User: The target is a YdhG-like domain-containing protein from Sphaerobacteraceae, with the sequence MTGSTKVETSESAGLEELKALRARMLPMFEAVAQEYASRVEPGYPIVFDSVEEGGYFGIHLDPGYGLYIMTDGESVFAQINIIGWRTDVRSSASKEKFAALPFEGVRPVSSRMSDNQLRNLIAELLSYWNTQPLLMNQTDS

The starting design is a 72-residue minibinder: MKRRKIVVESLEEILRVLVDLIRFPSDDDDEYDYIYRDPSIIIHIHRQPGVVYVYIIPIRGRPSSAFRIDLQ

Co-folded model of the target and the binder:
Amino acid sequence: MTGSTKVETSESAGLEELKALRARMLPMFEAVAQEYASRVEPGYPIVFDSVEEGGYFGIHLDPGYGLYIMTDGESVFAQINIIGWRTDVRSSASKEKFAALPFEGVRPVSSRMSDNQLRNLIAELLSYWNTQPLLMNQTDS
Amino acid sequence: MKRRKIVVESLEEILRVLVDLIRFPSDDDDEYDYIYRDPSIIIHIHRQPGVVYVYIIPIRGRPSSAFRIDLQ
Repeated sequence: MTGSTKVETSESAGLEELKALRARMLPMFEAVAQEYASRVEPGYPIVFDSVEEGGYFGIHLDPGYGLYIMTDGESVFAQINIIGWRTDVRSSASKEKFAALPFEGVRPVSSRMSDNQLRNLIAELLSYWNTQPLLMNQTDS
Repeated sequence: MKRRKIVVESLEEILRVLVDLIRFPSDDDDEYDYIYRDPSIIIHIHRQPGVVYVYIIPIRGRPSSAFRIDLQ
């Protein structure tokens, strides 16, 4: 340990806040994953925890729709990551998901938010996921 | 099946991982997450049996880009 770094924050303020949020929000994402498990393709939803590796955690509902709780080192934010294959893909369902995001994808998140506020944020941000093709198939069965 | 997380320390290394996953596909049942981050971007490779997802995630702002690569 270097003597000149005694006041060094070995973790940024954003990373410390992200770890506090992870402890509260990972169980919320696990509950969401259980809720959505019958509505999505096999292998999803995936709850992921990459806080130590990359400064984020969150959930993918399917390969093309993820909600990431992330830090830039100073603060924590929620970011919707819409992931599409293509370029020349003719699939209209994938293009609709990509084009339909109604905001530019970053919402502030704070450890001072209550658990209900955090759950409401998660529900809001996941509400933009378009599930109509999957829900139609599940409804018929 | 196991889920493994691997920090990748440079852009060159995560690109090498991706090339290796494509060139030497495996029917290994384990899931692997390879994660590279710098101040601007995250590259996250999620490997499942038969498929590799590559997520390119800018930190703050614009929607990310990604690729799905079916392993044959």

Where does it sit?

Model: Its strands cover a target surface that includes the aromatic and nonpolar side chains of Y56, Y68, M70, F77, I83 and W85, along with the acidic D49, E53 and D72. These structures and outcomes all come from computation, so each verdict reflects a predicted interface rather than an experiment. Every trial is compared with the baseline, the best design up to that point.

User: What does R37Q+Y55I+S64A do to the starting design?

Model: Predicted binding is greatly reduced. Originally, binder R37 hydrogen-bonds to the backbone of target G54 and T71, binder Y55 hydrogen-bonds to target Y44 and lies against H60 and I83, and binder S64 hydrogen-bonds to target N81. The variant cannot be placed reliably, so its contacts are unknown. Each replacement loses reach or a polar group, but none can be singled out.

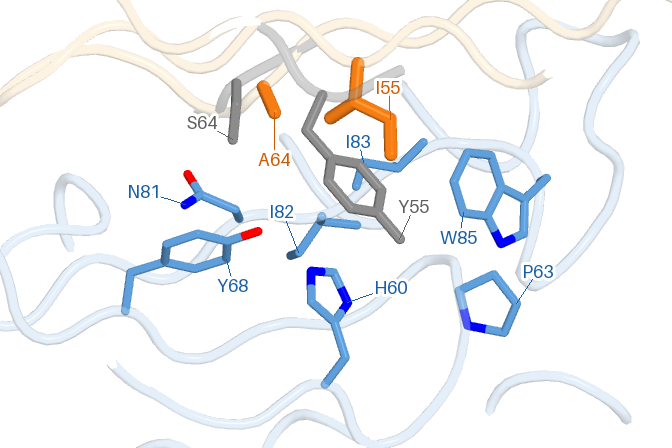
Y55I and S64A near target H60, N81 and I83, with old side chains in gray, new ones in orange and target residues in blue. Here and below, any dashes link polar atoms that lie close in one sampled model; only those that persist from model to model count as bonds in the text.

User: What about V7K, in the first strand?

Model: Predicted binding is improved, and V7K enters the baseline. Both valine and lysine rest against target E53. A positive charge beside that glutamate plausibly helps, although no new salt bridge appears. In fact, binder K5 loses its salt bridge to E53 and binder S64 its packing against target N81, so the contacts alone do not explain the gain.

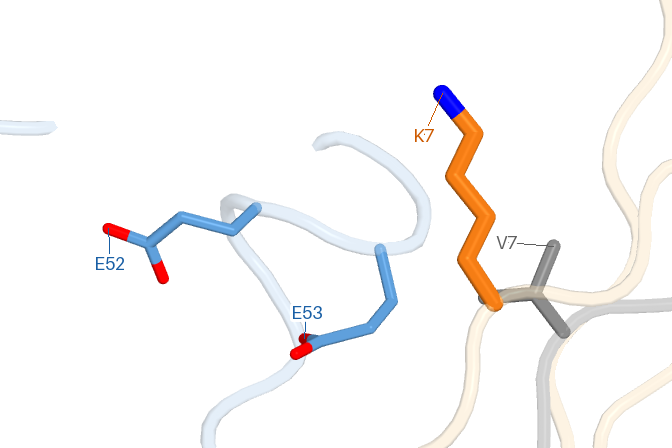
V7K beside target E52 and E53.

User: How does the loop mutation R62G fare?

Model: It is computed to be unfavorable. In this baseline, the arginine lies against target F98 and E104 and hydrogen-bonds to the E104 backbone, whereas glycine only grazes F98. Elsewhere, binder Y53 gains contact with target W85 and binder H44 loses target F48. Removing the arginine's hold is the likely cost, and the baseline keeps R62.

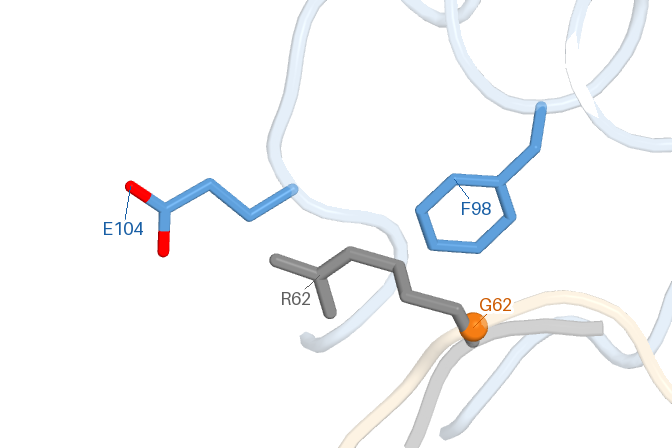
R62G with target F98 and E104.

User: And S65L, in the fifth strand?

Model: Predicted binding is unchanged, and the serine stays. Either side chain only brushes target I83, so leucine's extra nonpolar surface apparently finds little to bury itself against.

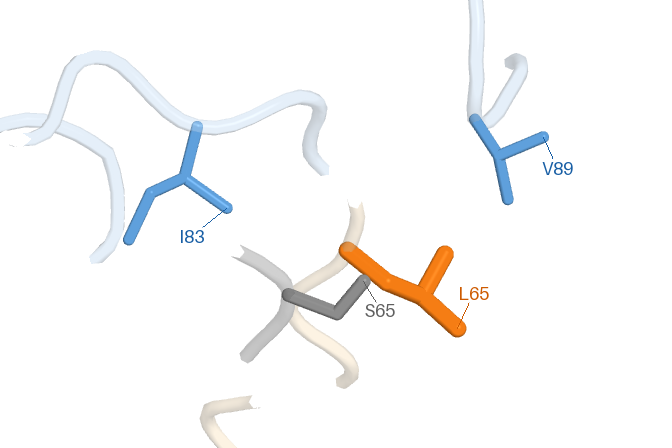
S65L near target I83 and V89.

User: What happens with H44I+P58G+R60K?

Model: Predicted binding is greatly improved, and all three mutations join the baseline. Binder H44 touches target F48 and Y56 and hydrogen-bonds to Y56. Isoleucine gives up that bond and F48, but nestles against both Y56 and Y68, a reasonable setting for a nonpolar side chain. Binder G58 keeps proline's backbone hydrogen bond to target Q79. Binder K60 keeps arginine's salt bridge to target D72, its F77 contact and its backbone bond to Q79, but loses the bond to S75.

Elsewhere, binder R3 trades a backbone bond with target V47 for packing against I46, and binder K5 settles against target D49 and S50. Binder Y55 loses its bond to target Y44, and binder I59 loosens from target M70. This trial cannot apportion credit among the mutations.

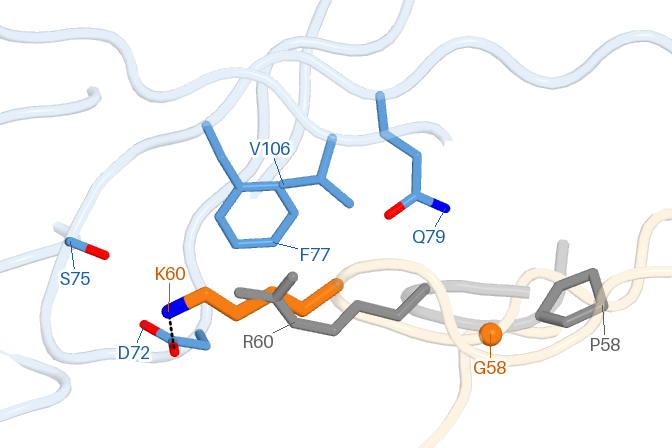
R60K and P58G with target D72, S75, F77 and Q79.

User: What comes of Y55E+I59H+K60L?

Model: The combination is computed to be strongly unfavorable and is dropped. In the baseline, binder Y55 lies against target H60 and I83 and hydrogen-bonds to the P63 backbone, while glutamate only skims Y68, I83 and W85. Binder L60 retains target F77 and Q79 but cannot form the D72 salt bridge. Histidine at 59 does meet target M70 and F77 more fully than isoleucine, yet the binder moves, and its R3 and K5 lose packing. Losing the ring and the positive charge may both contribute.

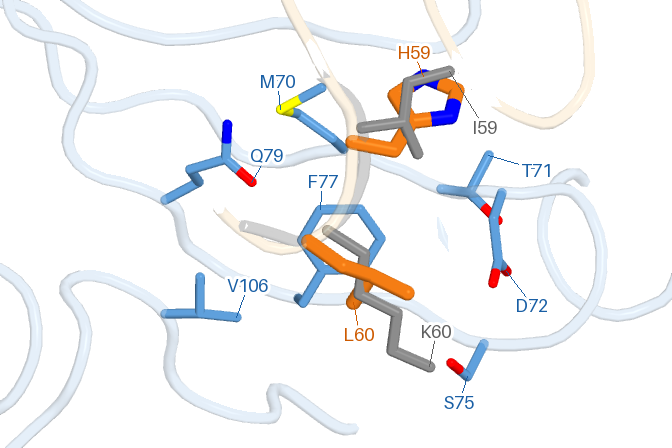
K60L and I59H near target M70, D72, F77 and Q79.

User: Suppose the mutations are I42F+Y53Q+Y55E.

Model: Predicted binding is reduced, so the baseline stands. Binder F42 keeps isoleucine's contact with target Y56 and adds M70. Binder Q53 keeps target W85 but loses P63, and binder E55 exchanges tyrosine's partners for W85. The binder repositions, with its R37 and S64 finding new backbone bonds while its I44 leaves target Y68. Polar replacements for the tyrosines may suit this largely nonpolar patch poorly, though their effects cannot be separated from that of I42F.

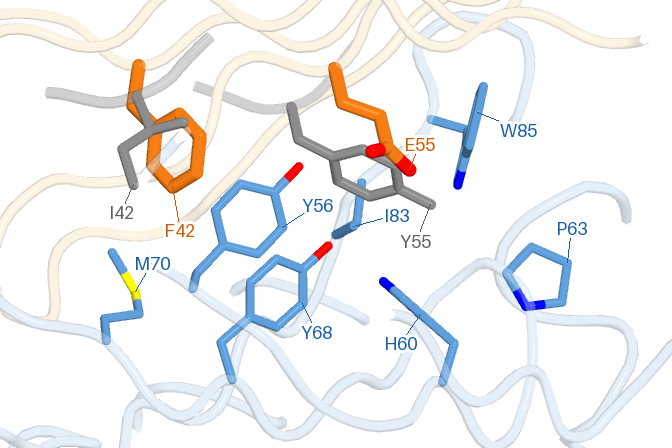
Y55E and I42F with target Y56, H60, M70, I83 and W85.

User: What does R62G do on the present baseline?

Model: This time predicted binding is essentially the same, and the mutation is not kept. Here neither arginine nor glycine holds a lasting contact with the target. The earlier penalty arises when the arginine engages target F98 and E104, which suggests that its value depends on how the loop sits.

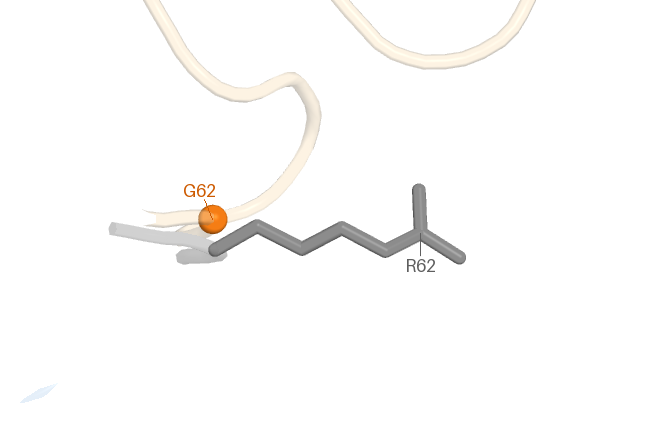
R62G, with no target residue close enough to be drawn.

User: How about R3V, in the first strand?

Model: That mutation reduces predicted binding, so R3 remains. The arginine lies against target I46, while valine makes no persistent contact. Arginine's long chain can supply nonpolar packing, and valine is probably too short to reach.

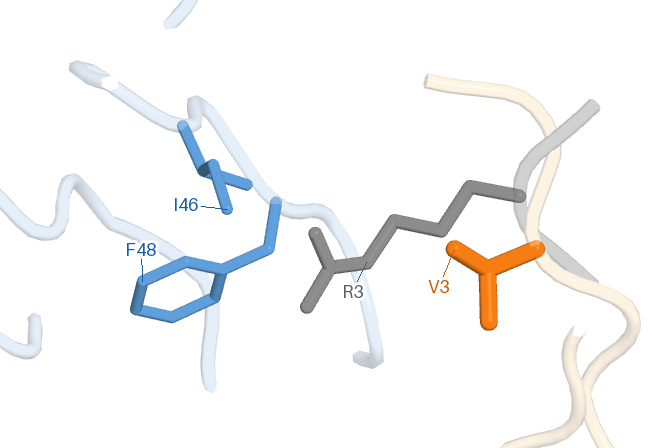
R3V near target I46 and F48.

User: What is the effect of S65E?

Model: It is computed to be neutral and is left out. The serine has no regular partner in this baseline, and glutamate merely grazes target I83, while binder K5 loses packing against target D49. With leucine also neutral earlier, position 65 appears peripheral.

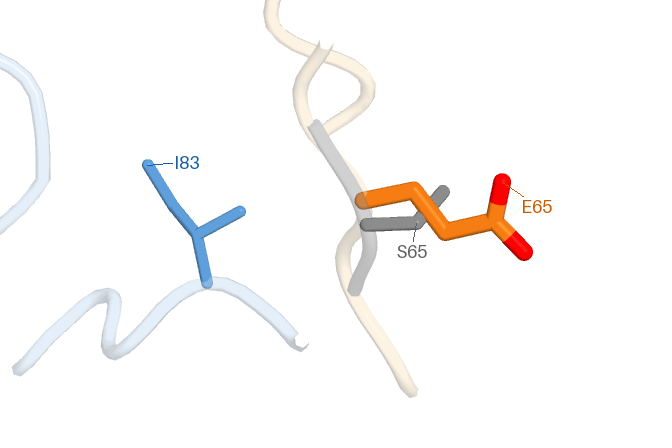
S65E beside target I83.

User: And Q48A, in the third strand?

Model: Predicted binding is reduced, and Q48 is retained. The glutamine hydrogen-bonds to target Y44, which alanine cannot do. The binder slides, and its R3 and K5 lose packing against target I46, D49 and S50. New contacts from binder R37, I59 and S64 apparently do not compensate. The glutamine may help hold the binder in position.

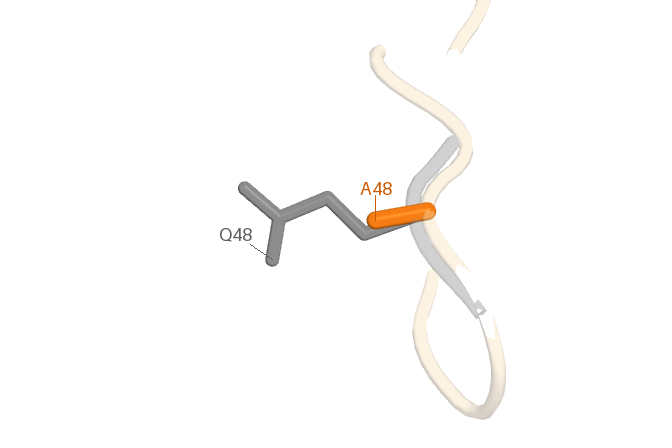
Q48A, with the old binder laid onto the new pose and no target residue close enough to be drawn.

User: What does I42T give?

Model: A large reduction in predicted binding, so the isoleucine stays. Threonine still touches target Y56, but other binder residues lose partners: R3 leaves target I46, I44 leaves Y68, and Y53 leaves P63. A smaller, more polar side chain may support this aromatic patch less well, though the contact at 42 itself does not explain so large a drop.

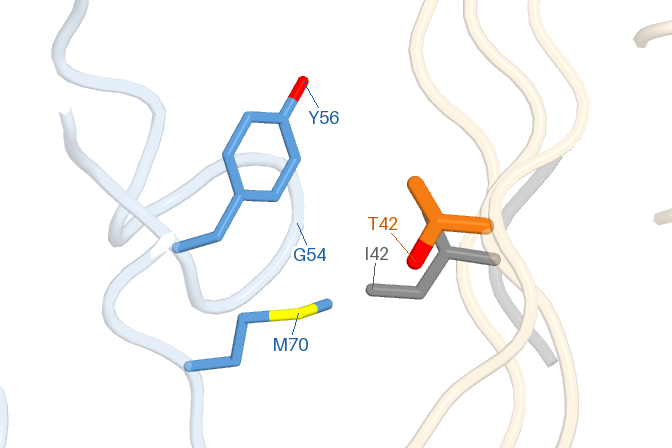
I42T with target G54, Y56 and M70.

User: Where does I35S+P39H+Y55L lead?

Model: It is computed to be highly unfavorable and is set aside. In the baseline, binder I35 rests against target E53 and Y56, binder Y55 engages target H60, P63 and I83, and binder P39 has no stable partner. No dependable placement emerges for the variant. Serine offers less nonpolar surface, leucine lacks tyrosine's ring and hydroxyl, and replacing proline could alter the loop, so the cause is unresolved.

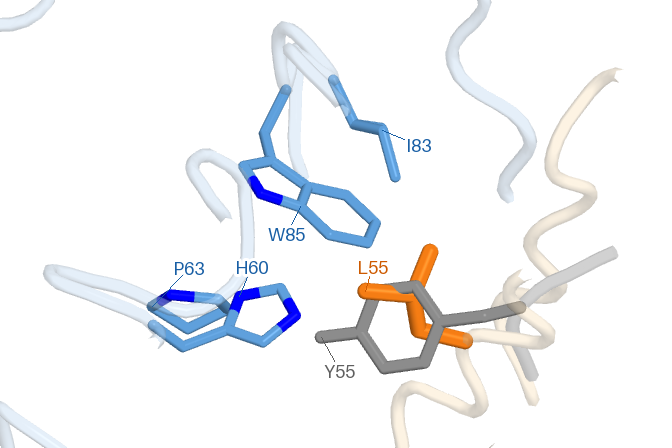
Y55L near target H60, P63, I83 and W85, with the variant laid onto the earlier design's pose.

User: What about P39K+I44H+I45L?

Model: Predicted binding is sharply reduced, and the baseline holds. Binder positions 39 and 45 stay clear of the target before and after. At 44, histidine only brushes target Y56, where isoleucine meets both Y56 and Y68. The binder shifts, its R3 and K5 lose packing, and its S64 gains a bond to target N81. This fits a preference for isoleucine at 44, but the other mutations could act through the fold.

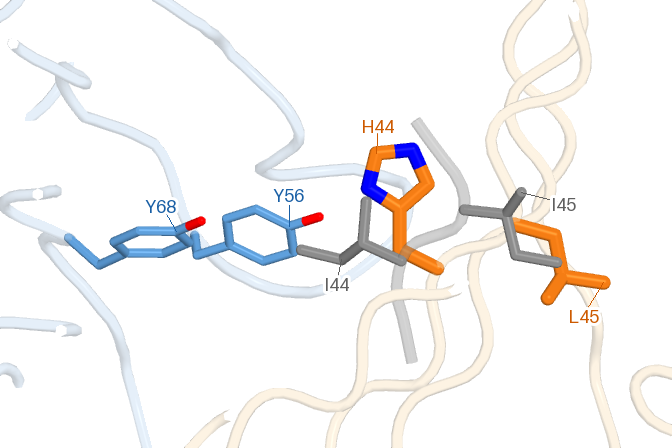
I44H and I45L with target Y56 and Y68.

User: How does K5R+I35Q+R37E turn out?

Model: These mutations greatly reduce predicted binding and are not carried forward. In the baseline, binder K5 bonds to the target D49 backbone and lies along D49, S50 and E53, binder I35 meets target E53 and Y56, and binder R37 bonds to the target G54 and T71 backbone. The variant's placement is too uncertain to read. Glutamate cannot donate arginine's hydrogen bonds and brings negative charge to an acidic region, a plausible but unisolated cause.

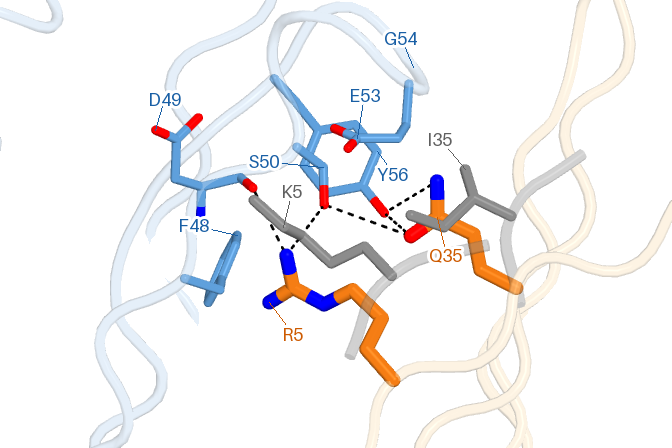
K5R and I35Q near target D49, S50, E53 and Y56.

User: What if K60R restores the original arginine?

Model: Predicted binding is unchanged, so K60 stays. Both residues form the salt bridge to target D72, touch F77 and bond to Q79 through the backbone. Arginine adds a hydrogen bond to target S75 without evident benefit. The earlier large gain therefore probably comes from H44I, P58G or both.

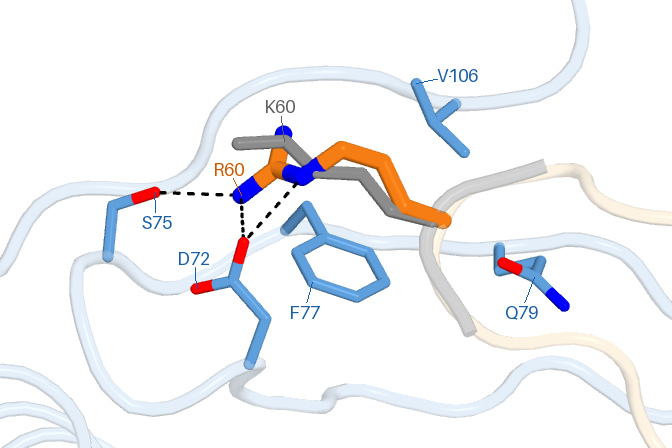
K60R with target D72, S75, F77 and Q79.

User: And Q48V?

Model: Valine there is computed to be very unfavorable, and the glutamine is kept. The hydrogen bond to target Y44 disappears, and binder R3 and K5 again lose packing, while binder I59 gains target M70 and binder S64 bonds to target N81. Alanine and valine both lack a polar tip, which supports a role for that bond. The contacts do not show why valine costs more.

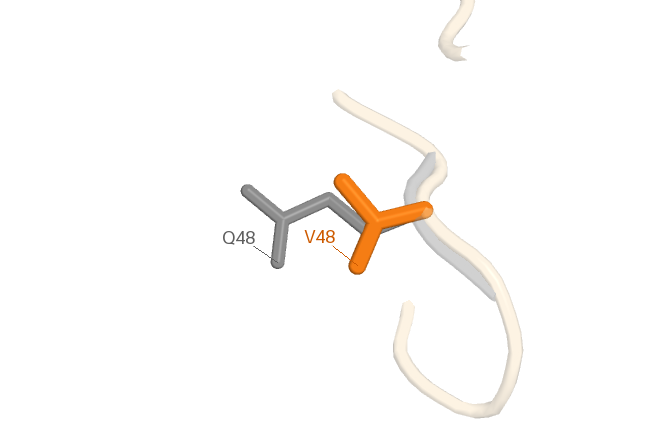
Q48V, with the old binder laid onto the new pose and no target residue close enough to be drawn.

User: What does D70Y do, in the fifth strand?

Model: Predicted binding is heavily reduced, and D70 remains. The aspartate only lightly touches target R90, tyrosine finds no consistent partner, and binder K5 loses packing against target S50. Lost attraction to the arginine is possible, but these small contact changes do not account for the size of the effect.

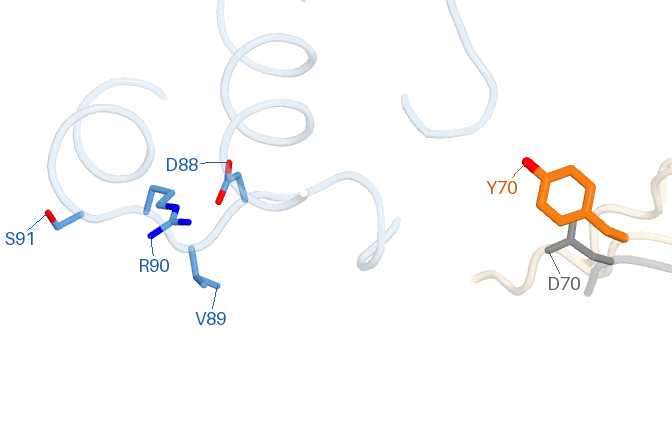
D70Y near target D88, V89, R90 and S91.

User: Which design is best overall?

Model: The baseline carrying V7K+H44I+P58G+R60K. Its predicted binding is greatly improved over the start, and its interface is modelled with confidence. Its sequence is MKRRKIKVESLEEILRVLVDLIRFPSDDDDEYDYIYRDPSIIIIIHRQPGVVYVYIIGIKGRPSSAFRIDLQ

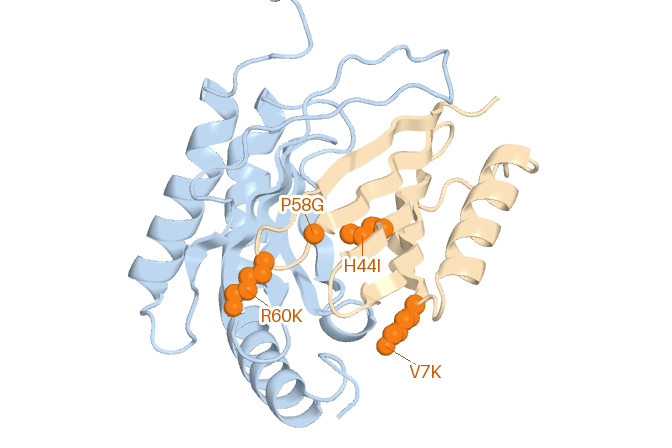
The whole final complex, with the target in pale blue, the binder in pale orange and side chains that differ from the start as orange spheres.

User: What does this target want from a binder?

Model: The predictions favor nonpolar side chains over target Y56 and Y68, supplied by binder I42 and, less certainly, I44 and I35. They favor lysine over valine at binder 7 beside target E53, a long side chain at 3 to reach target I46, and glutamine at 48 to hydrogen-bond to target Y44. At binder 60, lysine and arginine serve about equally against target D72, while the backbone at 58 and 60 bonds to target Q79.

Binder R37, bonded to the target backbone, and binder Y53 and Y55, in the patch formed by target H60, P63, I83 and W85, also look worth keeping, though they are only changed in combinations. Position 65 tolerates both replacements tried, and 62 tolerates glycine in the final design. The predictions argue against threonine at 42, valine at 3, alanine or valine at 48, and tyrosine in place of binder D70, despite how little that aspartate touches the target.